Edits to a minibinder against a diguanylate cyclase

The binder covers a patch of a diguanylate cyclase from Pseudomonadota made up of one helix, a neighboring strand and the loops at either end of that strand. The structures and binding effects described here all come from computation, and none has been measured.

Target sequence: MLTGTLNRRSIVQNLQAALDDPTQTPCVLALDIDFFKKVNDTHGHQTGDQVLIHFCRTIETMLRKGDLLGRMGGEEFLVVANTPSLTDAMGLAERIRASIASTPCPCSPDTPIAITTSVGVAQPRVGETMEQLLERADEALYRAKHAGRNRVMMAGAAIA

Starting binder: SPEAQAELERQKRELIGRMEARKAQTTDERKIGNFSALISQTRHAENMEEYEEALVLAEEEIQ

Predicted starting complex, target first:
Amino acid sequence: MLTGTLNRRSIVQNLQAALDDPTQTPCVLALDIDFFKKVNDTHGHQTGDQVLIHFCRTIETMLRKGDLLGRMGGEEFLVVANTPSLTDAMGLAERIRASIASTPCPCSPDTPIAITTSVGVAQPRVGETMEQLLERADEALYRAKHAGRNRVMMAGAAIA
Amino acid sequence: SPEAQAELERQKRELIGRMEARKAQTTDERKIGNFSALISQTRHAENMEEYEEALVLAEEEIQ
């Protein structure tokens, strides 16, 4: 609605369909806008909404045909990308991170609003459910935020 | 151990240097982005396990 992206149900349904398709290799990128509450608290919710729209539009310029962007809720987003490898998914995530960091939201004519994003990246494993894949991406996102934000982390080999 | 941490940081610097050299040798935006991501992952590795995860991917990309 506000962002024109897929909602949570739709992006999750598309992810499951991609996981079920043997011709696809759907990696997931779990994204948060860093310090989004502060944007709302400082500039108001109308500006926060403009930041959400700007965030999505910037990401969409990096996506290829067939890649999907969905809003999980609030300032949380998911990209489903059909990349051939974890390294390529990490590269996409880093291009997104860098582009967001270098492209302030023009929503304030006097002072564009600088934002950053943290990203967790996961590639599906054999026998892994969609829920387990998303959980690993969320754990990587959590690590990115706690390591200092404005960074990409891949789902780790902390397997067990 | 301070010795183990120092060795980890030395290995990280060496691997990052190798990736930066390869990144500088290419104009392929996909490879540049991939090296940038792996350099960042390596820089932020806090233990040997995290470093080794990055190392596997980095060696594949360098090759």

The binder's second helix, which includes positions 30 to 44, makes most of the starting contacts, and its third helix adds contacts from positions 50, 53 and 57. Edits are always to the binder, and the residues they contact are always the target's. Each design is compared with the parent sequence, the best obtained up to that point.

The first design is p.Arg30Asn/p.Asn34Gly/p.Glu53Thr. Arg30 forms a salt bridge with Asp88, Asn34 rests on Thr87 and hydrogen-bonds to Asp88, and Glu53 lies against Gly156 and Ala157, bonding to the latter's backbone. In summary, the prediction is a setback. No reliable pose emerges, perhaps because both partners of Asp88 are removed at once.

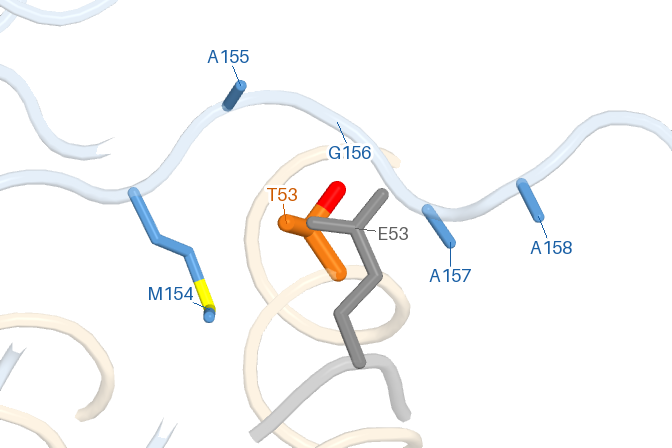
Position 53 in p.Glu53Thr beside target Met154 to Ala158, with the old side chain gray, the new one orange and target residues blue. The close-ups each come from a single predicted structure, whose polar contacts are dashed; a bond that most other predictions lack is treated as absent in the text.

In p.Gly33Ser/p.Ala37Met, the original Gly33 grazes Gly91 and Glu94, while Ala37 sits against Met90 and Glu94. Predicted binding comes out much weaker than for the parent sequence. The binder's placement is uncertain; methionine may be too long for the space alanine occupies.

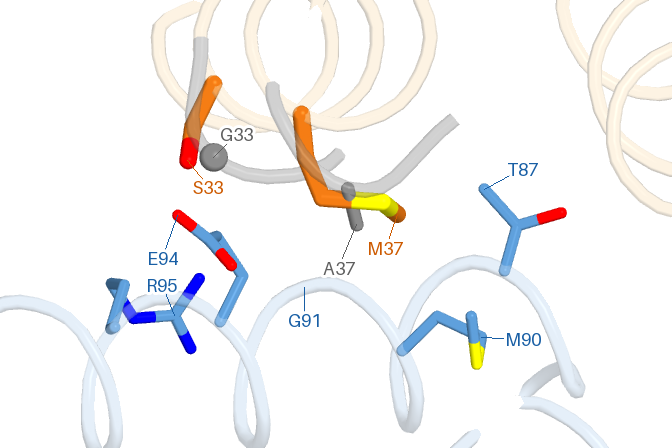
The edits p.Gly33Ser/p.Ala37Met near target Met90, Gly91 and Glu94.

The design p.Leu38Trp/p.Glu53His replaces a leucine resting on Thr87 and the glutamate that bonds to Ala157. For predicted binding, the pair is strongly detrimental. Without a dependable pose, crowding by the tryptophan cannot be distinguished from loss of the hydrogen bond.

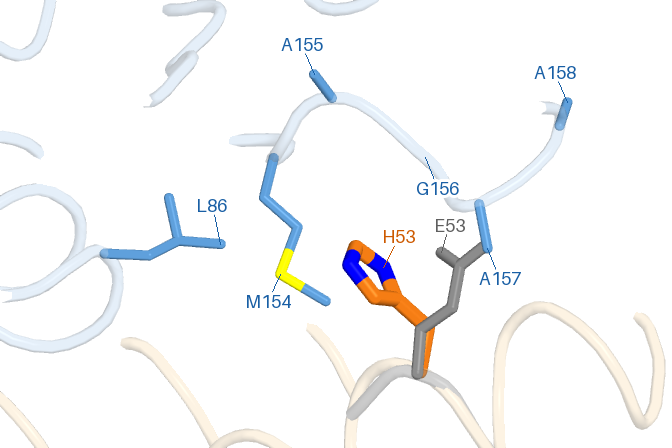
The edit p.Glu53His, laid onto the parent's pose, near target Met154, Gly156 and Ala157.

With p.Gly33Trp/p.His44Phe, the changes fall on the lightly touching glycine and on a histidine that contacts Arg151 and Met153 and hydrogen-bonds to the former. Benchmarked against the parent sequence, this variant ranks far higher for predicted binding, and it becomes the new parent. Trp33 spreads over Gly91, Glu94, Arg95 and Ala98, while Phe44 keeps both of histidine's neighbors without the hydrogen bond. The indole probably fills room left by glycines on both chains, although neither edit is tested alone.

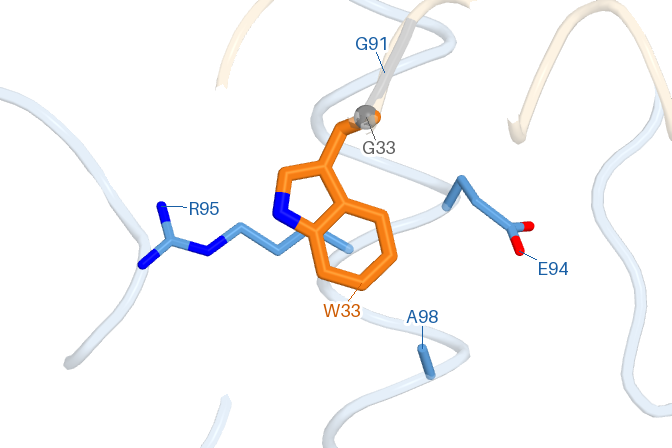
The edit p.Gly33Trp with target Gly91, Glu94, Arg95 and Ala98.

Next, p.Arg30Lys/p.Phe44Gln/p.Glu53Asn alters the contacts with Asp88, with Arg151 and Met153, and with Gly156 and Ala157, respectively. It yields a binder expected to grip the target far less firmly. The pose shifts: Lys30 brushes Ser102, Gln44 meets Lys38, Thr42 and His43, and Asn53 rests on Phe35 and hydrogen-bonds to Thr116. These contacts apparently do not make up for the original site.

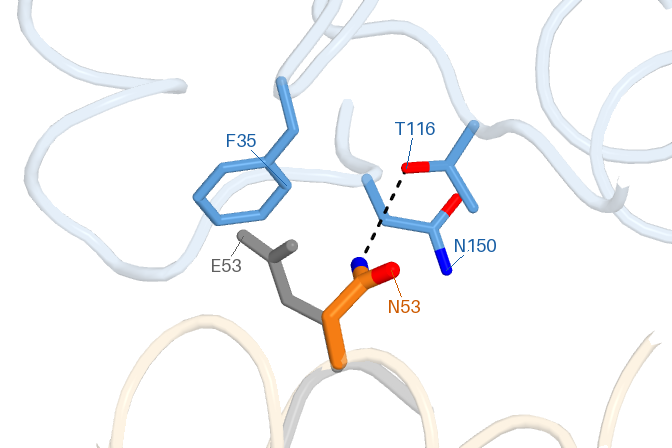
The edit p.Glu53Asn, with the old binder laid onto the new pose, near target Phe35, Thr116 and Asn150.

The design p.Arg30Val/p.Ala37Gly removes the salt bridge to Asp88 and the methyl group facing Met90 and Glu94. The computed result is a major setback, with no trustworthy pose. Valine cannot pair with a carboxylate, and glycine may loosen the helix.

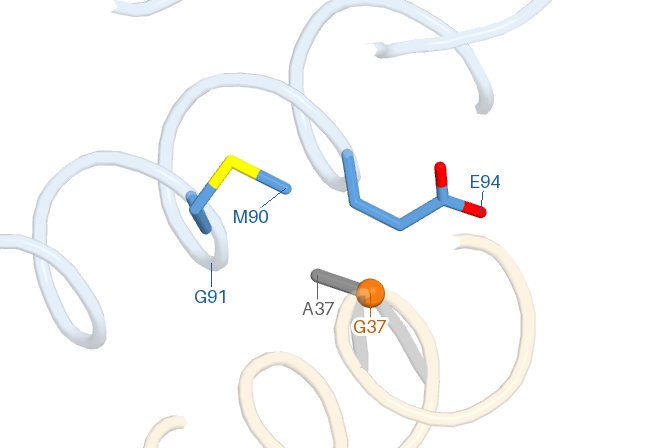
The edit p.Ala37Gly, laid onto the parent's pose, near target Met90, Gly91 and Glu94.

In p.Trp33Gln/p.Phe44Glu, polar residues replace the rings lying on the target helix and on Arg151 and Met153. Modelled binding is much weaker than for the parent sequence. The complex is poorly defined, plausibly because two nonpolar contact surfaces are lost together.

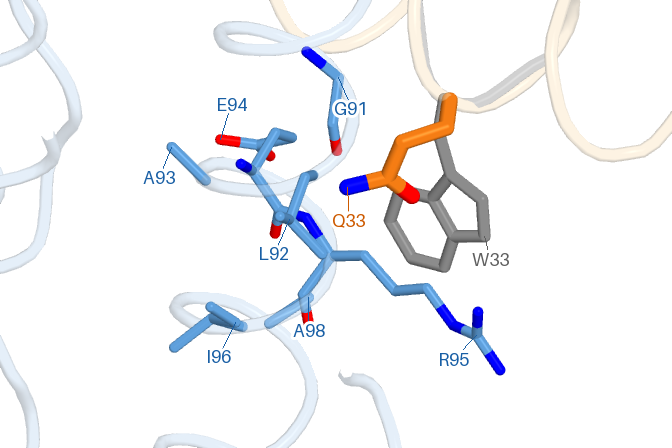
The edit p.Trp33Gln, laid onto the parent's pose, near target Gly91, Glu94, Arg95 and Ala98.

The design p.Gln41Val/p.Ala45Ser changes a glutamine that contacts Met90 and Met154 and hydrogen-bonds to the Met154 backbone, along with a loop alanine that has no lasting contact. For predicted binding, the pair is beneficial, and both edits are carried forward. Val41 only skims Met90, Val152 and Met154, Ser45 makes no stable contact, and Glu53 loses its packing on Gly156. Valine may suit these nonpolar surroundings, but the contacts do not explain the gain.

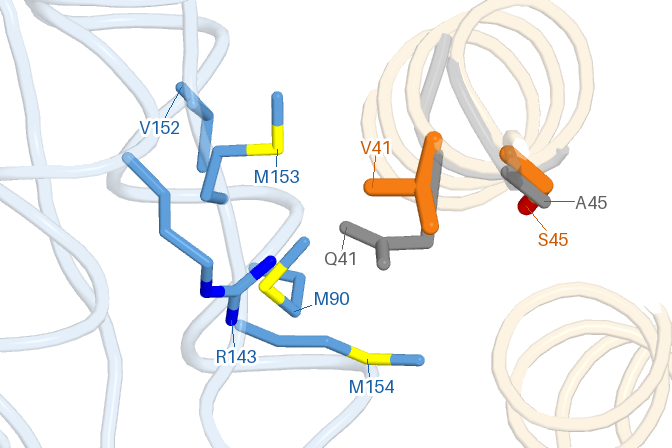
The edits p.Gln41Val/p.Ala45Ser near target Met90, Val152 and Met154.

Before p.Phe44Ile/p.Glu53Asp/p.Gln63Ala, Phe44 now rests only on Arg151, Glu53 grazes Met154 and Gly156, and the terminal Gln63 has no regular partner. The variant ranks above the parent sequence for predicted binding and replaces it. Ile44 reaches both Arg151 and Met153, and Val41 settles onto Met90. Asp53 lightly touches Met154, Gly156 and Ala157, and Ala63 remains free, so closer nonpolar packing is the likeliest explanation.

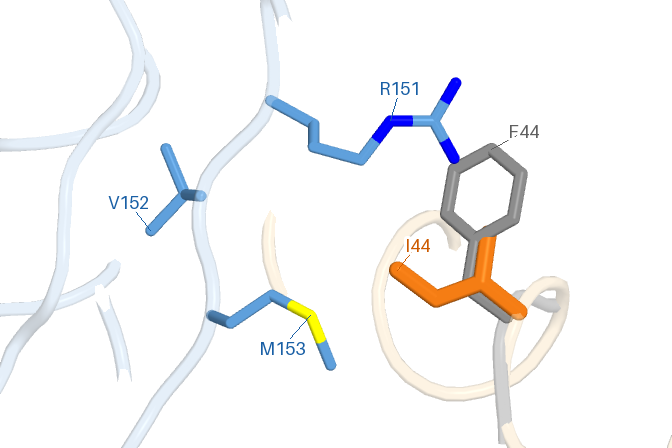
The edit p.Phe44Ile with target Arg151, Val152 and Met153.

The design p.Asp53Glu/p.Ala54Gly changes that lightly touching aspartate and an alanine that grazes Met154. The resulting binder is predicted to hold the target much less firmly. Glu53 regains its packing on Gly156 and its hydrogen bond to the Ala157 backbone, while Gly54 still grazes Met154. The contacts do not account for the loss; glycine may destabilize the third helix.

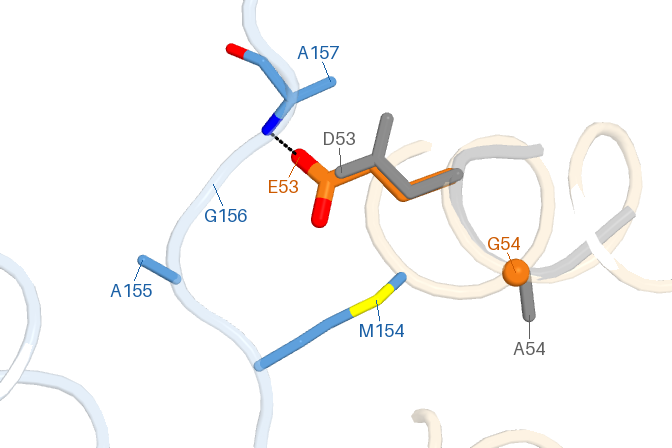
The edits p.Asp53Glu/p.Ala54Gly beside target Met154 to Ala157.

In p.Trp33Asp/p.Ile44Glu, acids replace the two residues whose contacts include Arg95 and Arg151. The predicted outcome is a large setback. Asp33 forms a salt bridge with Arg95 and touches Gly91 but loses Glu94 and Ala98. Glu44 keeps isoleucine's contacts and adds a salt bridge with Arg151, and Val41 gains Met154. Exposed ion pairs probably repay too little for the water they displace and the nonpolar surface given up.

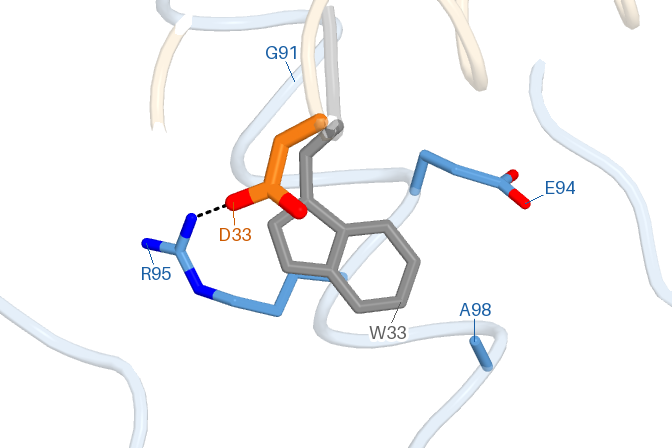
The edit p.Trp33Asp with target Gly91, Glu94, Arg95 and Ala98.

The design p.Leu38Glu/p.Asp53Asn edits two marginal contacts, Leu38 with Thr87 and Asp53 with Met154, Gly156 and Ala157. Computed binding comes out far weaker than for the parent sequence, and no clear pose is found. Such light contacts explain little, though Leu38 may help support the binder's own fold.

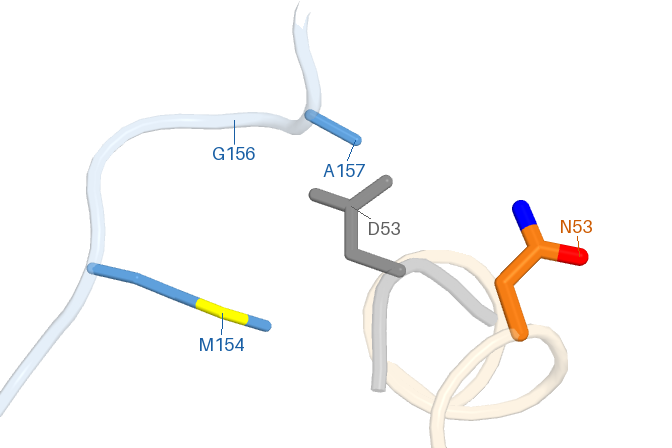
The edit p.Asp53Asn, laid onto the parent's pose, near target Met154, Gly156 and Ala157.

With p.Arg30Asn/p.Asn34Arg, the two residues that engage Asp88, one of them also resting on Thr87, trade places. The swap is predicted to be highly detrimental to binding. The pose is unresolved. Since the overall charge is unchanged, the exact placement of these side chains seems to matter.

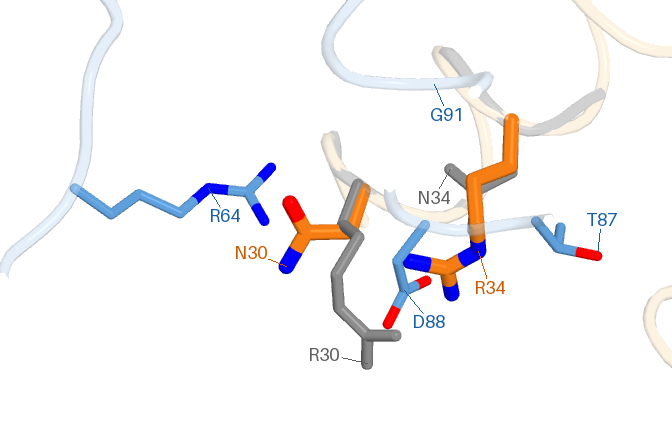
The edits p.Arg30Asn/p.Asn34Arg, laid onto the parent's pose, near target Arg64, Thr87 and Asp88.

The design p.Asn34Tyr/p.Glu61Tyr replaces the asparagine at Thr87 and Asp88 and a third-helix glutamate that brushes Thr87. It ranks far below the parent sequence for predicted binding. No convincing pose results, possibly because two rings crowd Thr87 and disrupt the hydrogen bond to Asp88.

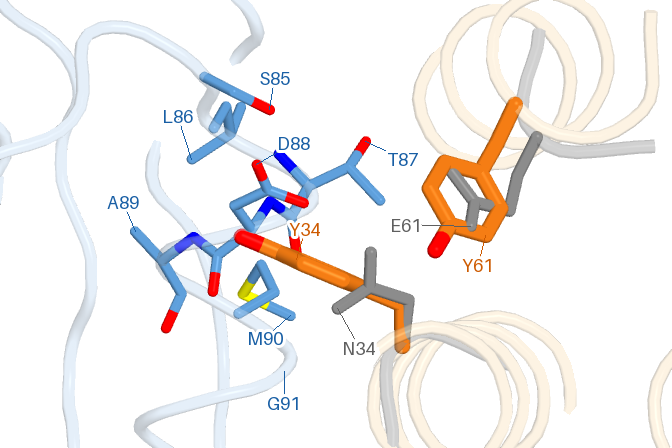
The edits p.Asn34Tyr/p.Glu61Tyr, laid onto the parent's pose, near target Leu86, Thr87 and Asp88.

In p.Trp33Leu/p.Asp53Glu, the edits affect the indole spanning Gly91 to Ala98 and the aspartate beside Gly156. This binder is expected to grip much less firmly than the parent sequence, and its position is uncertain. Glu53 is compatible with the pose in earlier designs, which suggests that leucine cannot match the broad face of tryptophan.

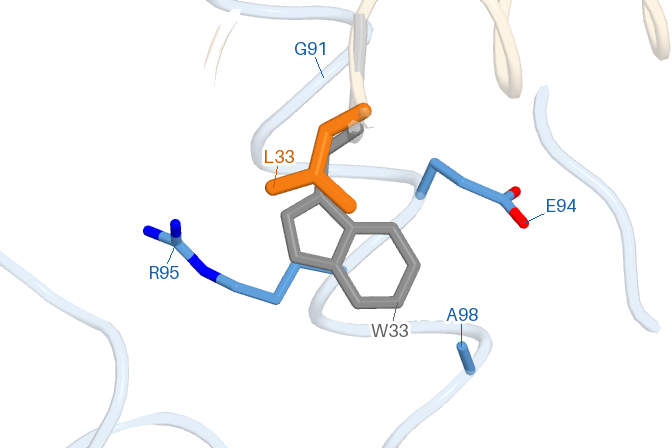
The edit p.Trp33Leu with target Gly91, Glu94, Arg95 and Ala98.

The design p.Arg30Glu/p.Ala37Ser reverses the charge facing Asp88 and adds a hydroxyl to the alanine against Met90 and Glu94. The prediction amounts to a severe setback, without a reliable pose. Repulsion from Asp88 is a plausible cause, and serine may also fit poorly beside the methionine.

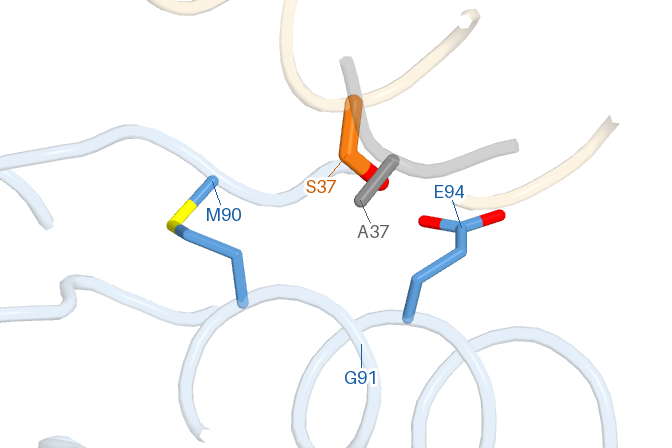
The edit p.Ala37Ser with target Met90, Gly91 and Glu94.

The design p.Trp33Ala/p.Asp53Glu trims the tryptophan on the target helix to a methyl group and lengthens the aspartate near Gly156. Predicted binding is far weaker than for the parent sequence. No pose can be assigned with confidence, consistent with the loss of the indole's wide contact.

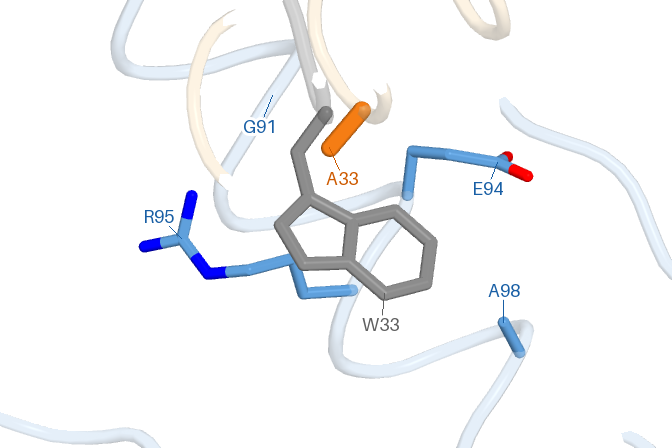
The edit p.Trp33Ala with target Gly91, Glu94, Arg95 and Ala98.

The best design overall is p.Gly33Trp/p.Gln41Val/p.His44Ile/p.Ala45Ser/p.Glu53Asp/p.Gln63Ala relative to the start. It is predicted to bind far better than the starting binder, and its interface is modelled with confidence.

Final binder: SPEAQAELERQKRELIGRMEARKAQTTDERKIWNFSALISVTRISENMEEYEDALVLAEEEIA

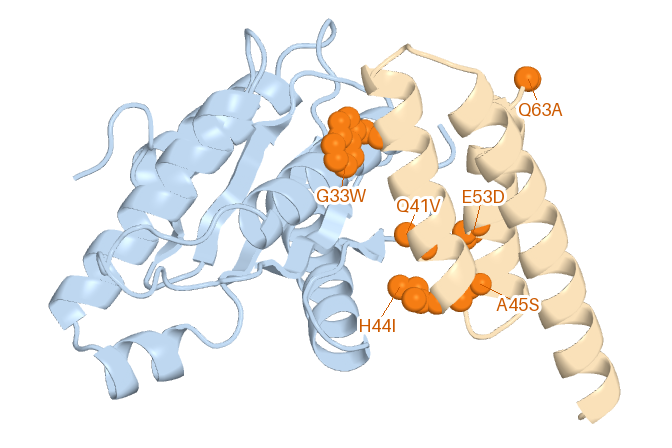
The final complex, with the target pale blue, the binder pale orange and side chains that differ from the start as orange spheres.

The predictions favor a polar anchor beside a run of nonpolar contacts. Binder Arg30 and Asn34 supply a salt bridge and a hydrogen bond to target Asp88. Position 33 favors a large aromatic, tryptophan, across target Gly91, Glu94, Arg95 and Ala98, while position 37 favors a small alanine against Met90 and Glu94. Aliphatic side chains complete the interface: binder Val41 on target Met90, Ile44 on Arg151 and Met153, and the never-edited Leu57 on Leu86 and Met154.

Because the edits come in groups, individual assignments remain inferences. With that caution, the predictions argue against disturbing the partners of target Asp88, replacing binder Trp33, Ala37 or Leu38, introducing glycine into the binder's helices, or trading nonpolar packing for salt bridges to target Arg95 and Arg151.